Interviewer: The target is the flagella synthesis protein FlgN from Vibrionaceae.

Its sequence is: MSDETLTFEQQLSAQAEDVNALLDVMQAEISAIASRKATDIDALAKQKLALINAIRQRDQFLARCPELAAPSDETKEQIINIQDVLTQCHQQNENNGIALQRAQLSMHKLRNLFQEATGKSEMTYDSEGQASGSRTLGTNIKA

The starting nanobody is: QVQLQESGGGLVQPGGSLRLSCAASGTTLRNKAMGWYRQAPGKERELVASIVTRPIIYYAESVEGRFTISRDNVKNTLYLQMNSLKPEDTAMYYCRDFRSNSWGQGTQVTVSS

Structure prediction before any mutation:
Amino acid sequence: MSDETLTFEQQLSAQAEDVNALLDVMQAEISAIASRKATDIDALAKQKLALINAIRQRDQFLARCPELAAPSDETKEQIINIQDVLTQCHQQNENNGIALQRAQLSMHKLRNLFQEATGKSEMTYDSEGQASGSRTLGTNIKA
Amino acid sequence: QVQLQESGGGLVQPGGSLRLSCAASGTTLRNKAMGWYRQAPGKERELVASIVTRPIIYYAESVEGRFTISRDNVKNTLYLQMNSLKPEDTAMYYCRDFRSNSWGQGTQVTVSS
């Protein structure tokens, strides 16, 4: 048995920091989507995935900690706060996904209008009606 | 109110180095996701580097291996160390606080012989 590992409290504090950083990244992501800056969206999505993976790994570790069997009142409050931030993250991530879909649909409609003004757009629309496969929020499990 | 002030830009020869600083007030930079952006003339502003947590750092492909982002929590300052500078790095550089969407006024970096 090791007494030299990170304490449960240190791991819990790190988890709180990571979930708040995830919310920070999602705020930058929604701004990038609104501005339609594809390279920024891709970069922020990679950062979001890295944070989600770190949070998931720590959650698995925390779930095995004996301190959860008889948590102090302070520990219970910390867990509730982490869960609250995670709920905000889930809501923000869903909103970001909706915003990305709407941005892609708006671009699709605008492309059809330009193609109709220049001719033959309807044939192109039927064959090429979507973005390249490099950016799909939530459908490729990147976020 | 979050305020960010960049400094450390200037004129430098190719292969040279500069360290940019971003001093923050109205917030602490501890454990906050922050980024450096740049905008070259006639180009869109682009994310160059960001620091989210200590192990989670992003660099744009064009600067990876040459630039290093770091943070000093005591001085409440974000840094961008730029080594092996190229003329293509010529741009106005901005720091950004992701949560508040606050930006600095920028610092000019010019790389020319």

Designer: All structures and outcomes here are computed predictions, with no experiment to confirm them.

Interviewer: Numbering each chain sequentially, the first step makes p.Tyr58Ile in the binder's CDR2 loop and p.Arg99Asn in CDR3. What happens?

Designer: Predicted affinity falls. In the parent sequence, Tyr58 rests against the target's Ala43 and Gln47, while Arg99 forms a salt bridge with target Asp24 and a hydrogen bond to the Asn20 backbone. Asparagine lacks arginine's charge and reach, but the variant has no reliable pose, and either mutation could be responsible.

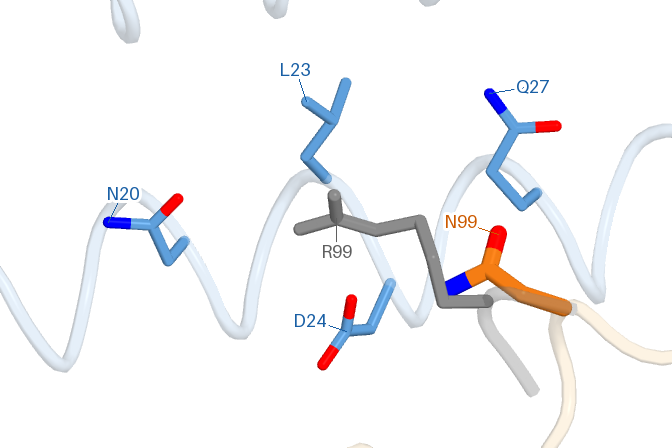
Binder p.Arg99Asn laid onto the earlier pose, with the old side chain gray, the new one orange, and target Asn20, Leu23, Asp24 and Gln27 blue. These views use one predicted model apiece and draw its polar contacts as dashes; the text counts only contacts that most of the models share.

Interviewer: What about p.Ser50Asp in CDR2?

Designer: The modelled interface deteriorates sharply. Ser50 hydrogen-bonds to target Gln47, and with aspartate the binder cannot be placed confidently. A negative charge may be hard to accommodate where a small hydroxyl fits.

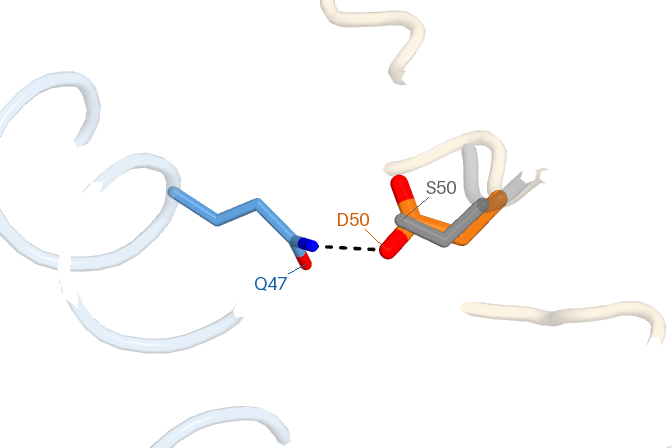
Binder p.Ser50Asp beside target Gln47.

Interviewer: And p.Phe98Pro in CDR3?

Designer: Predicted affinity falls steeply, leaving no dependable pose. Phe98 lies against target Asp24, Ala28 and Leu44. Proline probably gives up much of that packing, and it also constrains the loop's backbone.

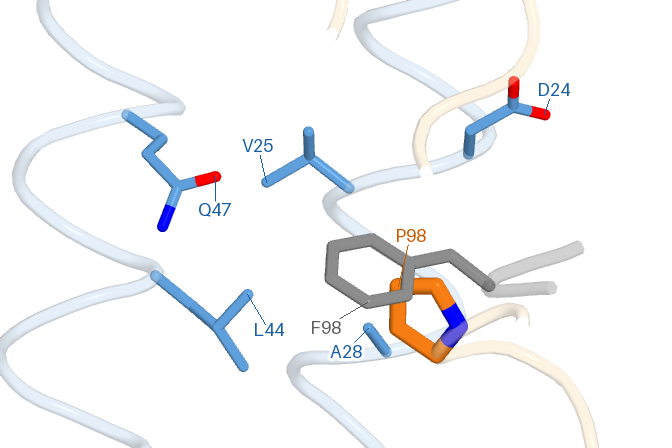
Binder p.Phe98Pro laid onto the earlier pose, near target Asp24, Ala28 and Leu44.

Interviewer: How do p.Ile56Val and p.Tyr58Ala fare together in CDR2?

Designer: The modelled interface deteriorates. Ile56 covers target Ala50 and Leu51, along the helix that Tyr58 touches. Shortening both side chains plausibly removes nonpolar contact there, though the variant's placement is uncertain.

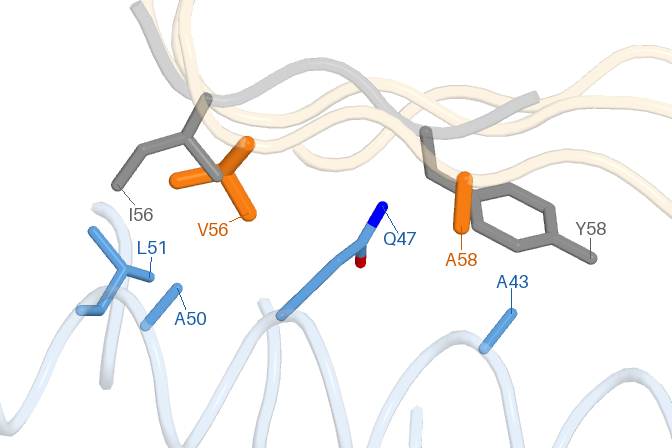
Binder p.Ile56Val and p.Tyr58Ala with target Ala43, Gln47, Ala50 and Leu51.

Interviewer: What if p.Ile56Val comes with p.Arg96Val in CDR3?

Designer: There is a large fall in predicted affinity. Arg96 reaches target Ala28 in the parent sequence, and valine offers neither its length nor its charge. No trustworthy pose emerges, and the two mutations' effects cannot be separated.

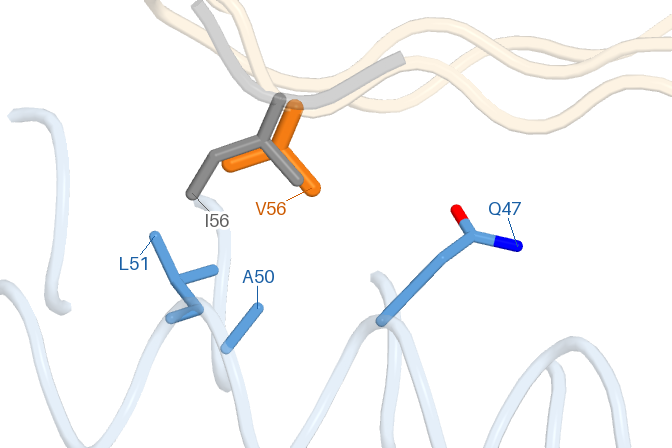
Binder p.Ile56Val with target Gln47, Ala50 and Leu51.

Interviewer: And p.Lys32Tyr in CDR1, together with p.Ile56Val?

Designer: The modelled interface deteriorates greatly, with no convincing placement. Lys32 only grazes target Asp24, so its contacts explain little. Losing a positive charge near that acid could matter, as could the added ring or the shorter residue at 56.

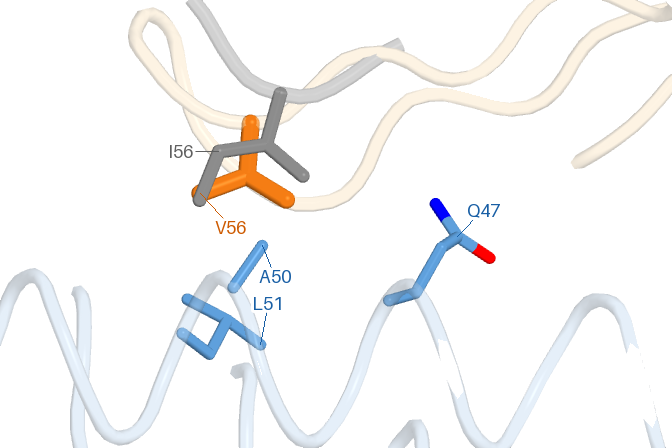
Target Gln47, Ala50 and Leu51 around binder p.Ile56Val.

Interviewer: What does p.Ser50Gln do?

Designer: Predicted affinity falls a long way. Glutamine can form hydrogen bonds, yet no reliable pose shows it replacing serine's bond to target Gln47. Since both a charged and a neutral replacement fare badly, I infer that small size matters here.

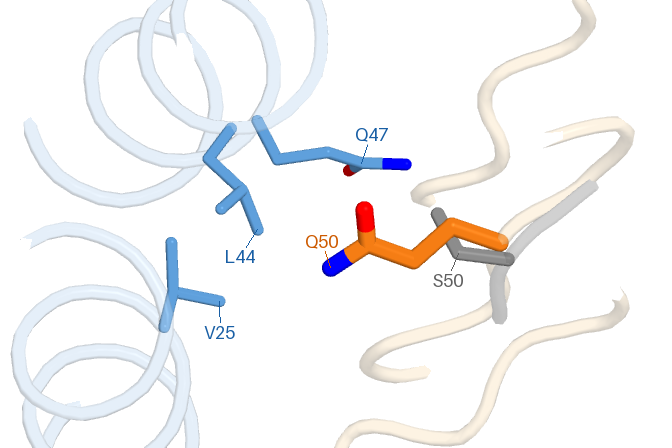
Binder p.Ser50Gln with target Val25, Leu44 and Gln47.

Interviewer: How about p.Asn31Asp in CDR1?

Designer: Predicted affinity is essentially unchanged, and the mutation is not kept. Aspartate still touches target Glu17, but trades asparagine's hydrogen bond for a close approach of like charges. That tolerance suggests the bond contributes little.

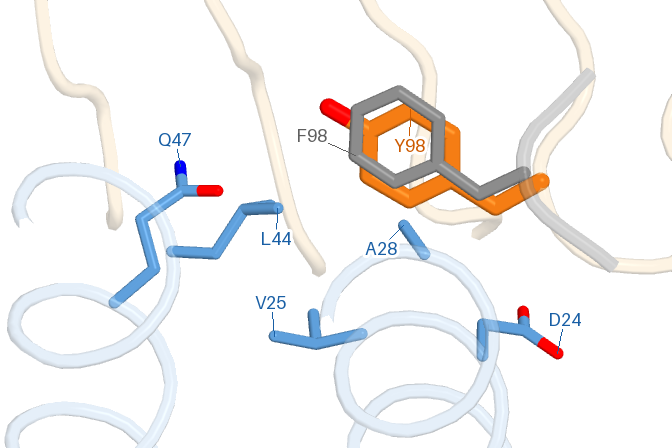
Binder p.Phe98Tyr with target Asp24, Ala28 and Leu44.

Interviewer: The step just before p.Asn31Asp combines p.Tyr58Ser with p.Phe98Tyr. How does it fare?

Designer: The modelled interface deteriorates severely, and the pose becomes uncertain. Serine removes the ring lying on target Ala43 and Gln47, while tyrosine adds a hydroxyl to the ring near target Ala28 and Leu44. Either could be costly. Neither this pair nor p.Asn31Asp enters the parent sequence.

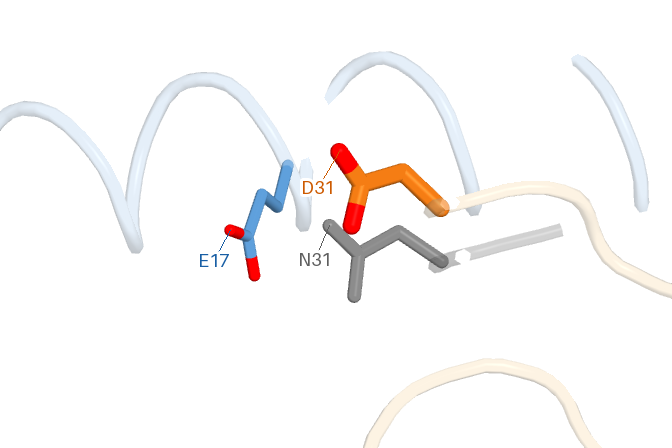
Binder p.Asn31Asp beside target Glu17.

Interviewer: What comes of p.Arg54Ile in CDR2?

Designer: The modelled interface holds about level. Neither residue makes a consistent target contact, which probably explains the indifference. Binder Val52 picks up a contact with target Ala21, but the parent sequence stays as it is.

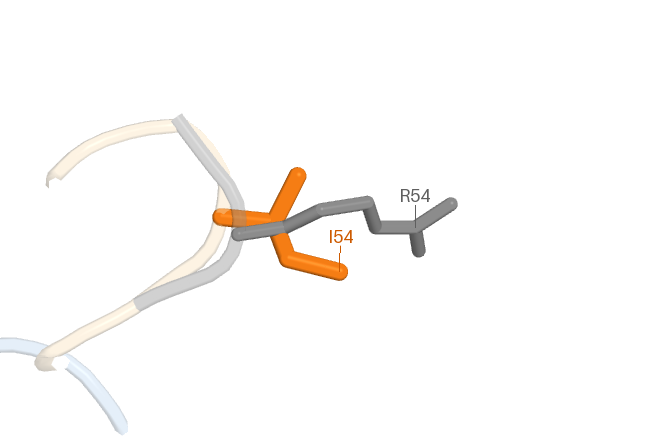
Binder p.Arg54Ile, with no target residue close enough to draw.

Interviewer: And p.Ile56Trp with p.Tyr58Leu?

Designer: Predicted affinity falls heavily, and the binder has no dependable placement. Tryptophan may be too bulky for isoleucine's spot on target Ala50 and Leu51, and leucine cannot reproduce tyrosine's flat ring. This step does not distinguish those explanations.

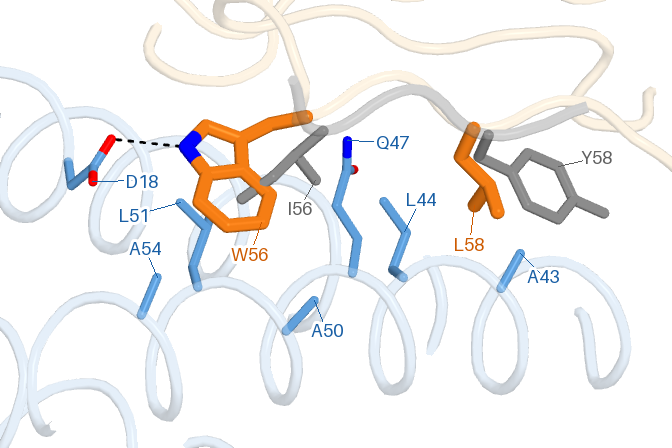
Binder p.Ile56Trp and p.Tyr58Leu with target Ala43, Gln47, Ala50 and Leu51.

Interviewer: What about p.Thr53Ser in CDR2 with p.Phe98Met in CDR3?

Designer: Predicted affinity rises sharply, and both mutations enter the parent sequence. The pose shifts. Met98 keeps phenylalanine's contact with target Leu44 but meets Asp40 in place of Asp24 and Ala28. Ser53, like threonine, only brushes target Asp18, Ala21 and Leu51.

Elsewhere, binder Arg30 gains a salt bridge with target Glu17, and binder Asn31 and Lys32 settle against target Ala21 and Asp24, respectively. In exchange, binder Ala33 loses its packing against target Asp24, binder Leu47 its backbone hydrogen bond to target Asp40, and binder Arg96 its contact with target Ala28. Flexible, nonpolar methionine may permit a seating that rigid rings do not, but neither mutation is tested alone, so the credit belongs to the pair.

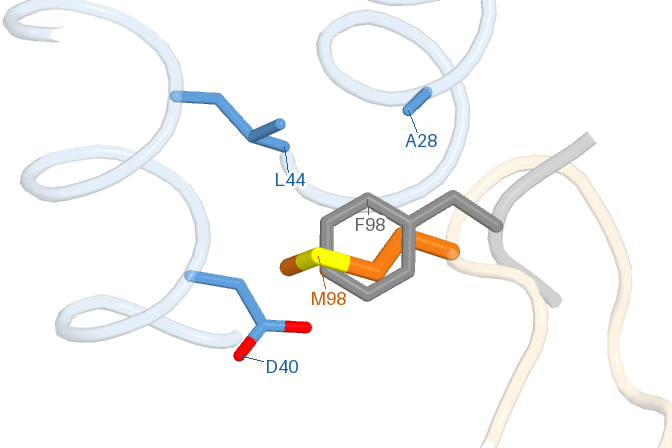
Binder p.Phe98Met, with the earlier binder laid onto the variant's pose, near target Ala28, Asp40 and Leu44.

Interviewer: From that parent sequence, what does p.Arg96Phe do?

Designer: The modelled interface deteriorates drastically. In the shifted pose, Arg96 forms a salt bridge with target Asp40. Phenylalanine cannot make that pairing, and no reliable pose remains. Together with the earlier valine variant, this suggests a preference for a long, positive side chain.

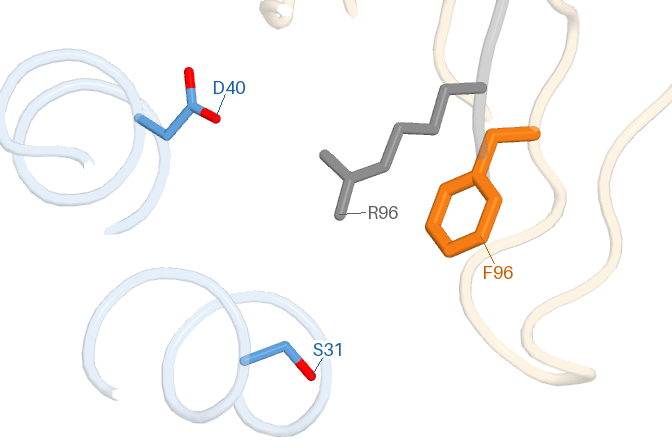
Binder p.Arg96Phe with target Ser31 and Asp40.

Interviewer: And p.Ala33Val in CDR1?

Designer: The modelled interface improves, so Val33 joins the parent sequence. It keeps alanine's backbone hydrogen bond to target Asp24 and adds packing against Asp24, Val25 and Leu44. Its extra methyl groups seem to fill a mostly nonpolar space between target helices. Meanwhile, target Ala21 gains contact with binder Val52 and loses it with binder Asn31.

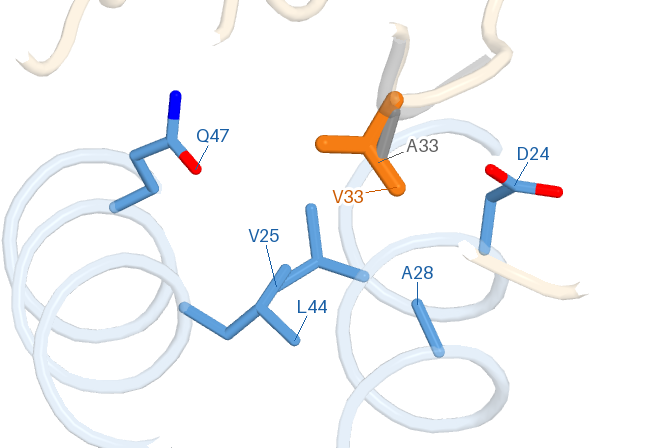
Binder p.Ala33Val with target Asp24, Val25 and Leu44.

Interviewer: How does p.Tyr58Arg fare?

Designer: Predicted affinity falls. Tyr58 now rests on target Ala43, and arginine extends that contact to Lys46 and Gln47. It also brings a positive charge close to Lys46. That repulsion may outweigh the gains, even though binder Lys32 forms a salt bridge with target Asp24 and binder Asp97 no longer sits close to that acid.

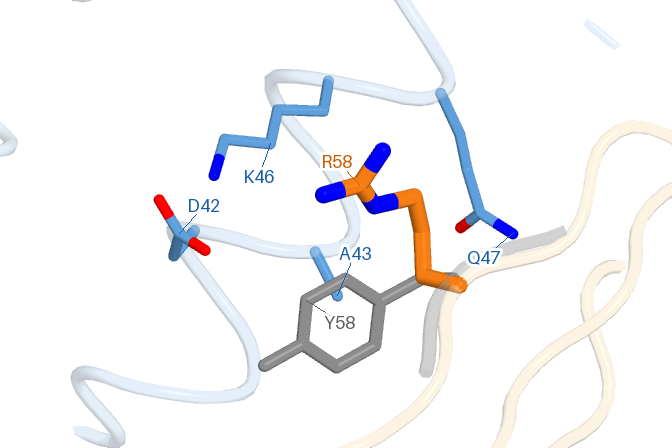
Binder p.Tyr58Arg with target Ala43, Lys46 and Gln47.

Interviewer: What about the opposite charge, p.Tyr58Asp?

Designer: Here too, predicted affinity falls. Aspartate keeps the contact with target Ala43 and forms a salt bridge with Lys46, while binder Asn31 regains target Ala21. The contacts do not explain the loss. With both charges disfavored, the simplest inference is that tyrosine's neutral ring suits this surface better.

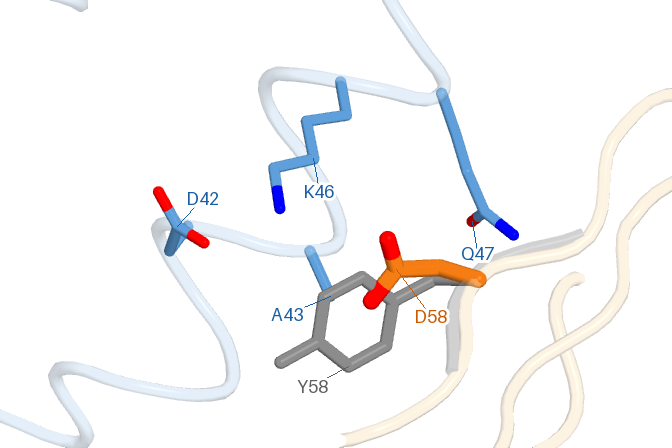
Binder p.Tyr58Asp with target Ala43, Lys46 and Gln47.

Interviewer: And p.Val33Ala with p.Ile56Val?

Designer: The modelled interface deteriorates, so neither is kept. Ala33 retains the backbone hydrogen bond but gives up the packing against target Asp24, Val25 and Leu44. Val56 preserves isoleucine's contacts with target Gln47, Ala50 and Leu51, and binder Asn31 regains target Ala21. That points toward position 33, although a cost at 56 cannot be excluded.

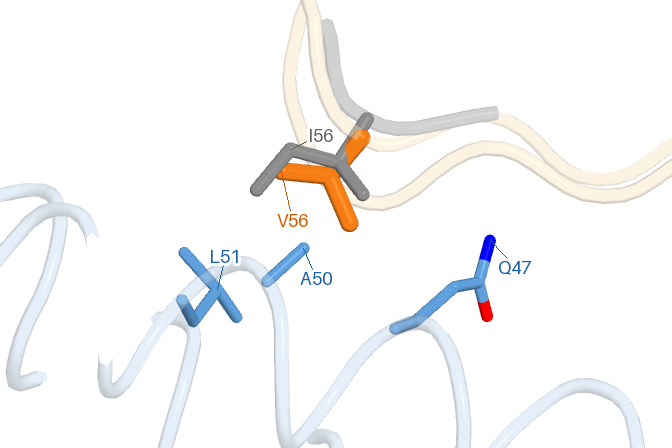
Binder p.Ile56Val beside target Gln47, Ala50 and Leu51.

Interviewer: Which design is best overall?

Designer: The one carrying p.Ala33Val, p.Thr53Ser and p.Phe98Met. Its predicted affinity is far above that of the start, and its interface is modelled with confidence.

Its sequence is: QVQLQESGGGLVQPGGSLRLSCAASGTTLRNKVMGWYRQAPGKERELVASIVSRPIIYYAESVEGRFTISRDNVKNTLYLQMNSLKPEDTAMYYCRDMRSNSWGQGTQVTVSS

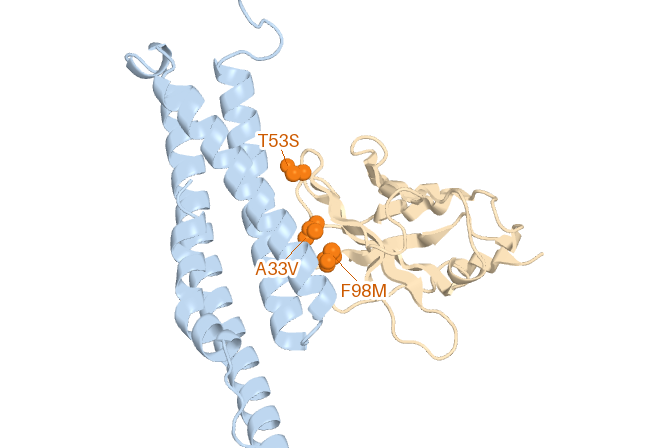
The whole final complex, with the target pale blue, the binder pale orange, and side chains that differ from the start as orange spheres.

Interviewer: What does this target want from a binder?

Designer: The predictions favor moderately sized nonpolar side chains against its helices. Binder Val33 covers target Val25 and Leu44, Met98 meets target Leu44 and Asp40, Val52 sits on target Ala21 and Val25, and Ile56 lies on target Ala50 and Leu51.

Around that core, the favored design pairs arginines with the target's acids: binder Arg30 with Glu17, Arg54 with Asp18, Arg96 with Asp40, and Arg99 with Asp24. Of these, Arg96 has the clearest support, while Arg54 is replaceable in the starting pose. Small hydroxyl side chains supply hydrogen bonds, from binder Ser50 to target Gln47 and from binder Ser53 to target Asp18. At binder position 58, tyrosine remains the preferred residue.

In the binder, the predictions disfavor enlarging Ser50, putting either charge at 58, making Arg96 nonpolar, placing proline at 98, or shrinking Val33 to alanine. They also show that an added salt bridge alone need not raise predicted affinity.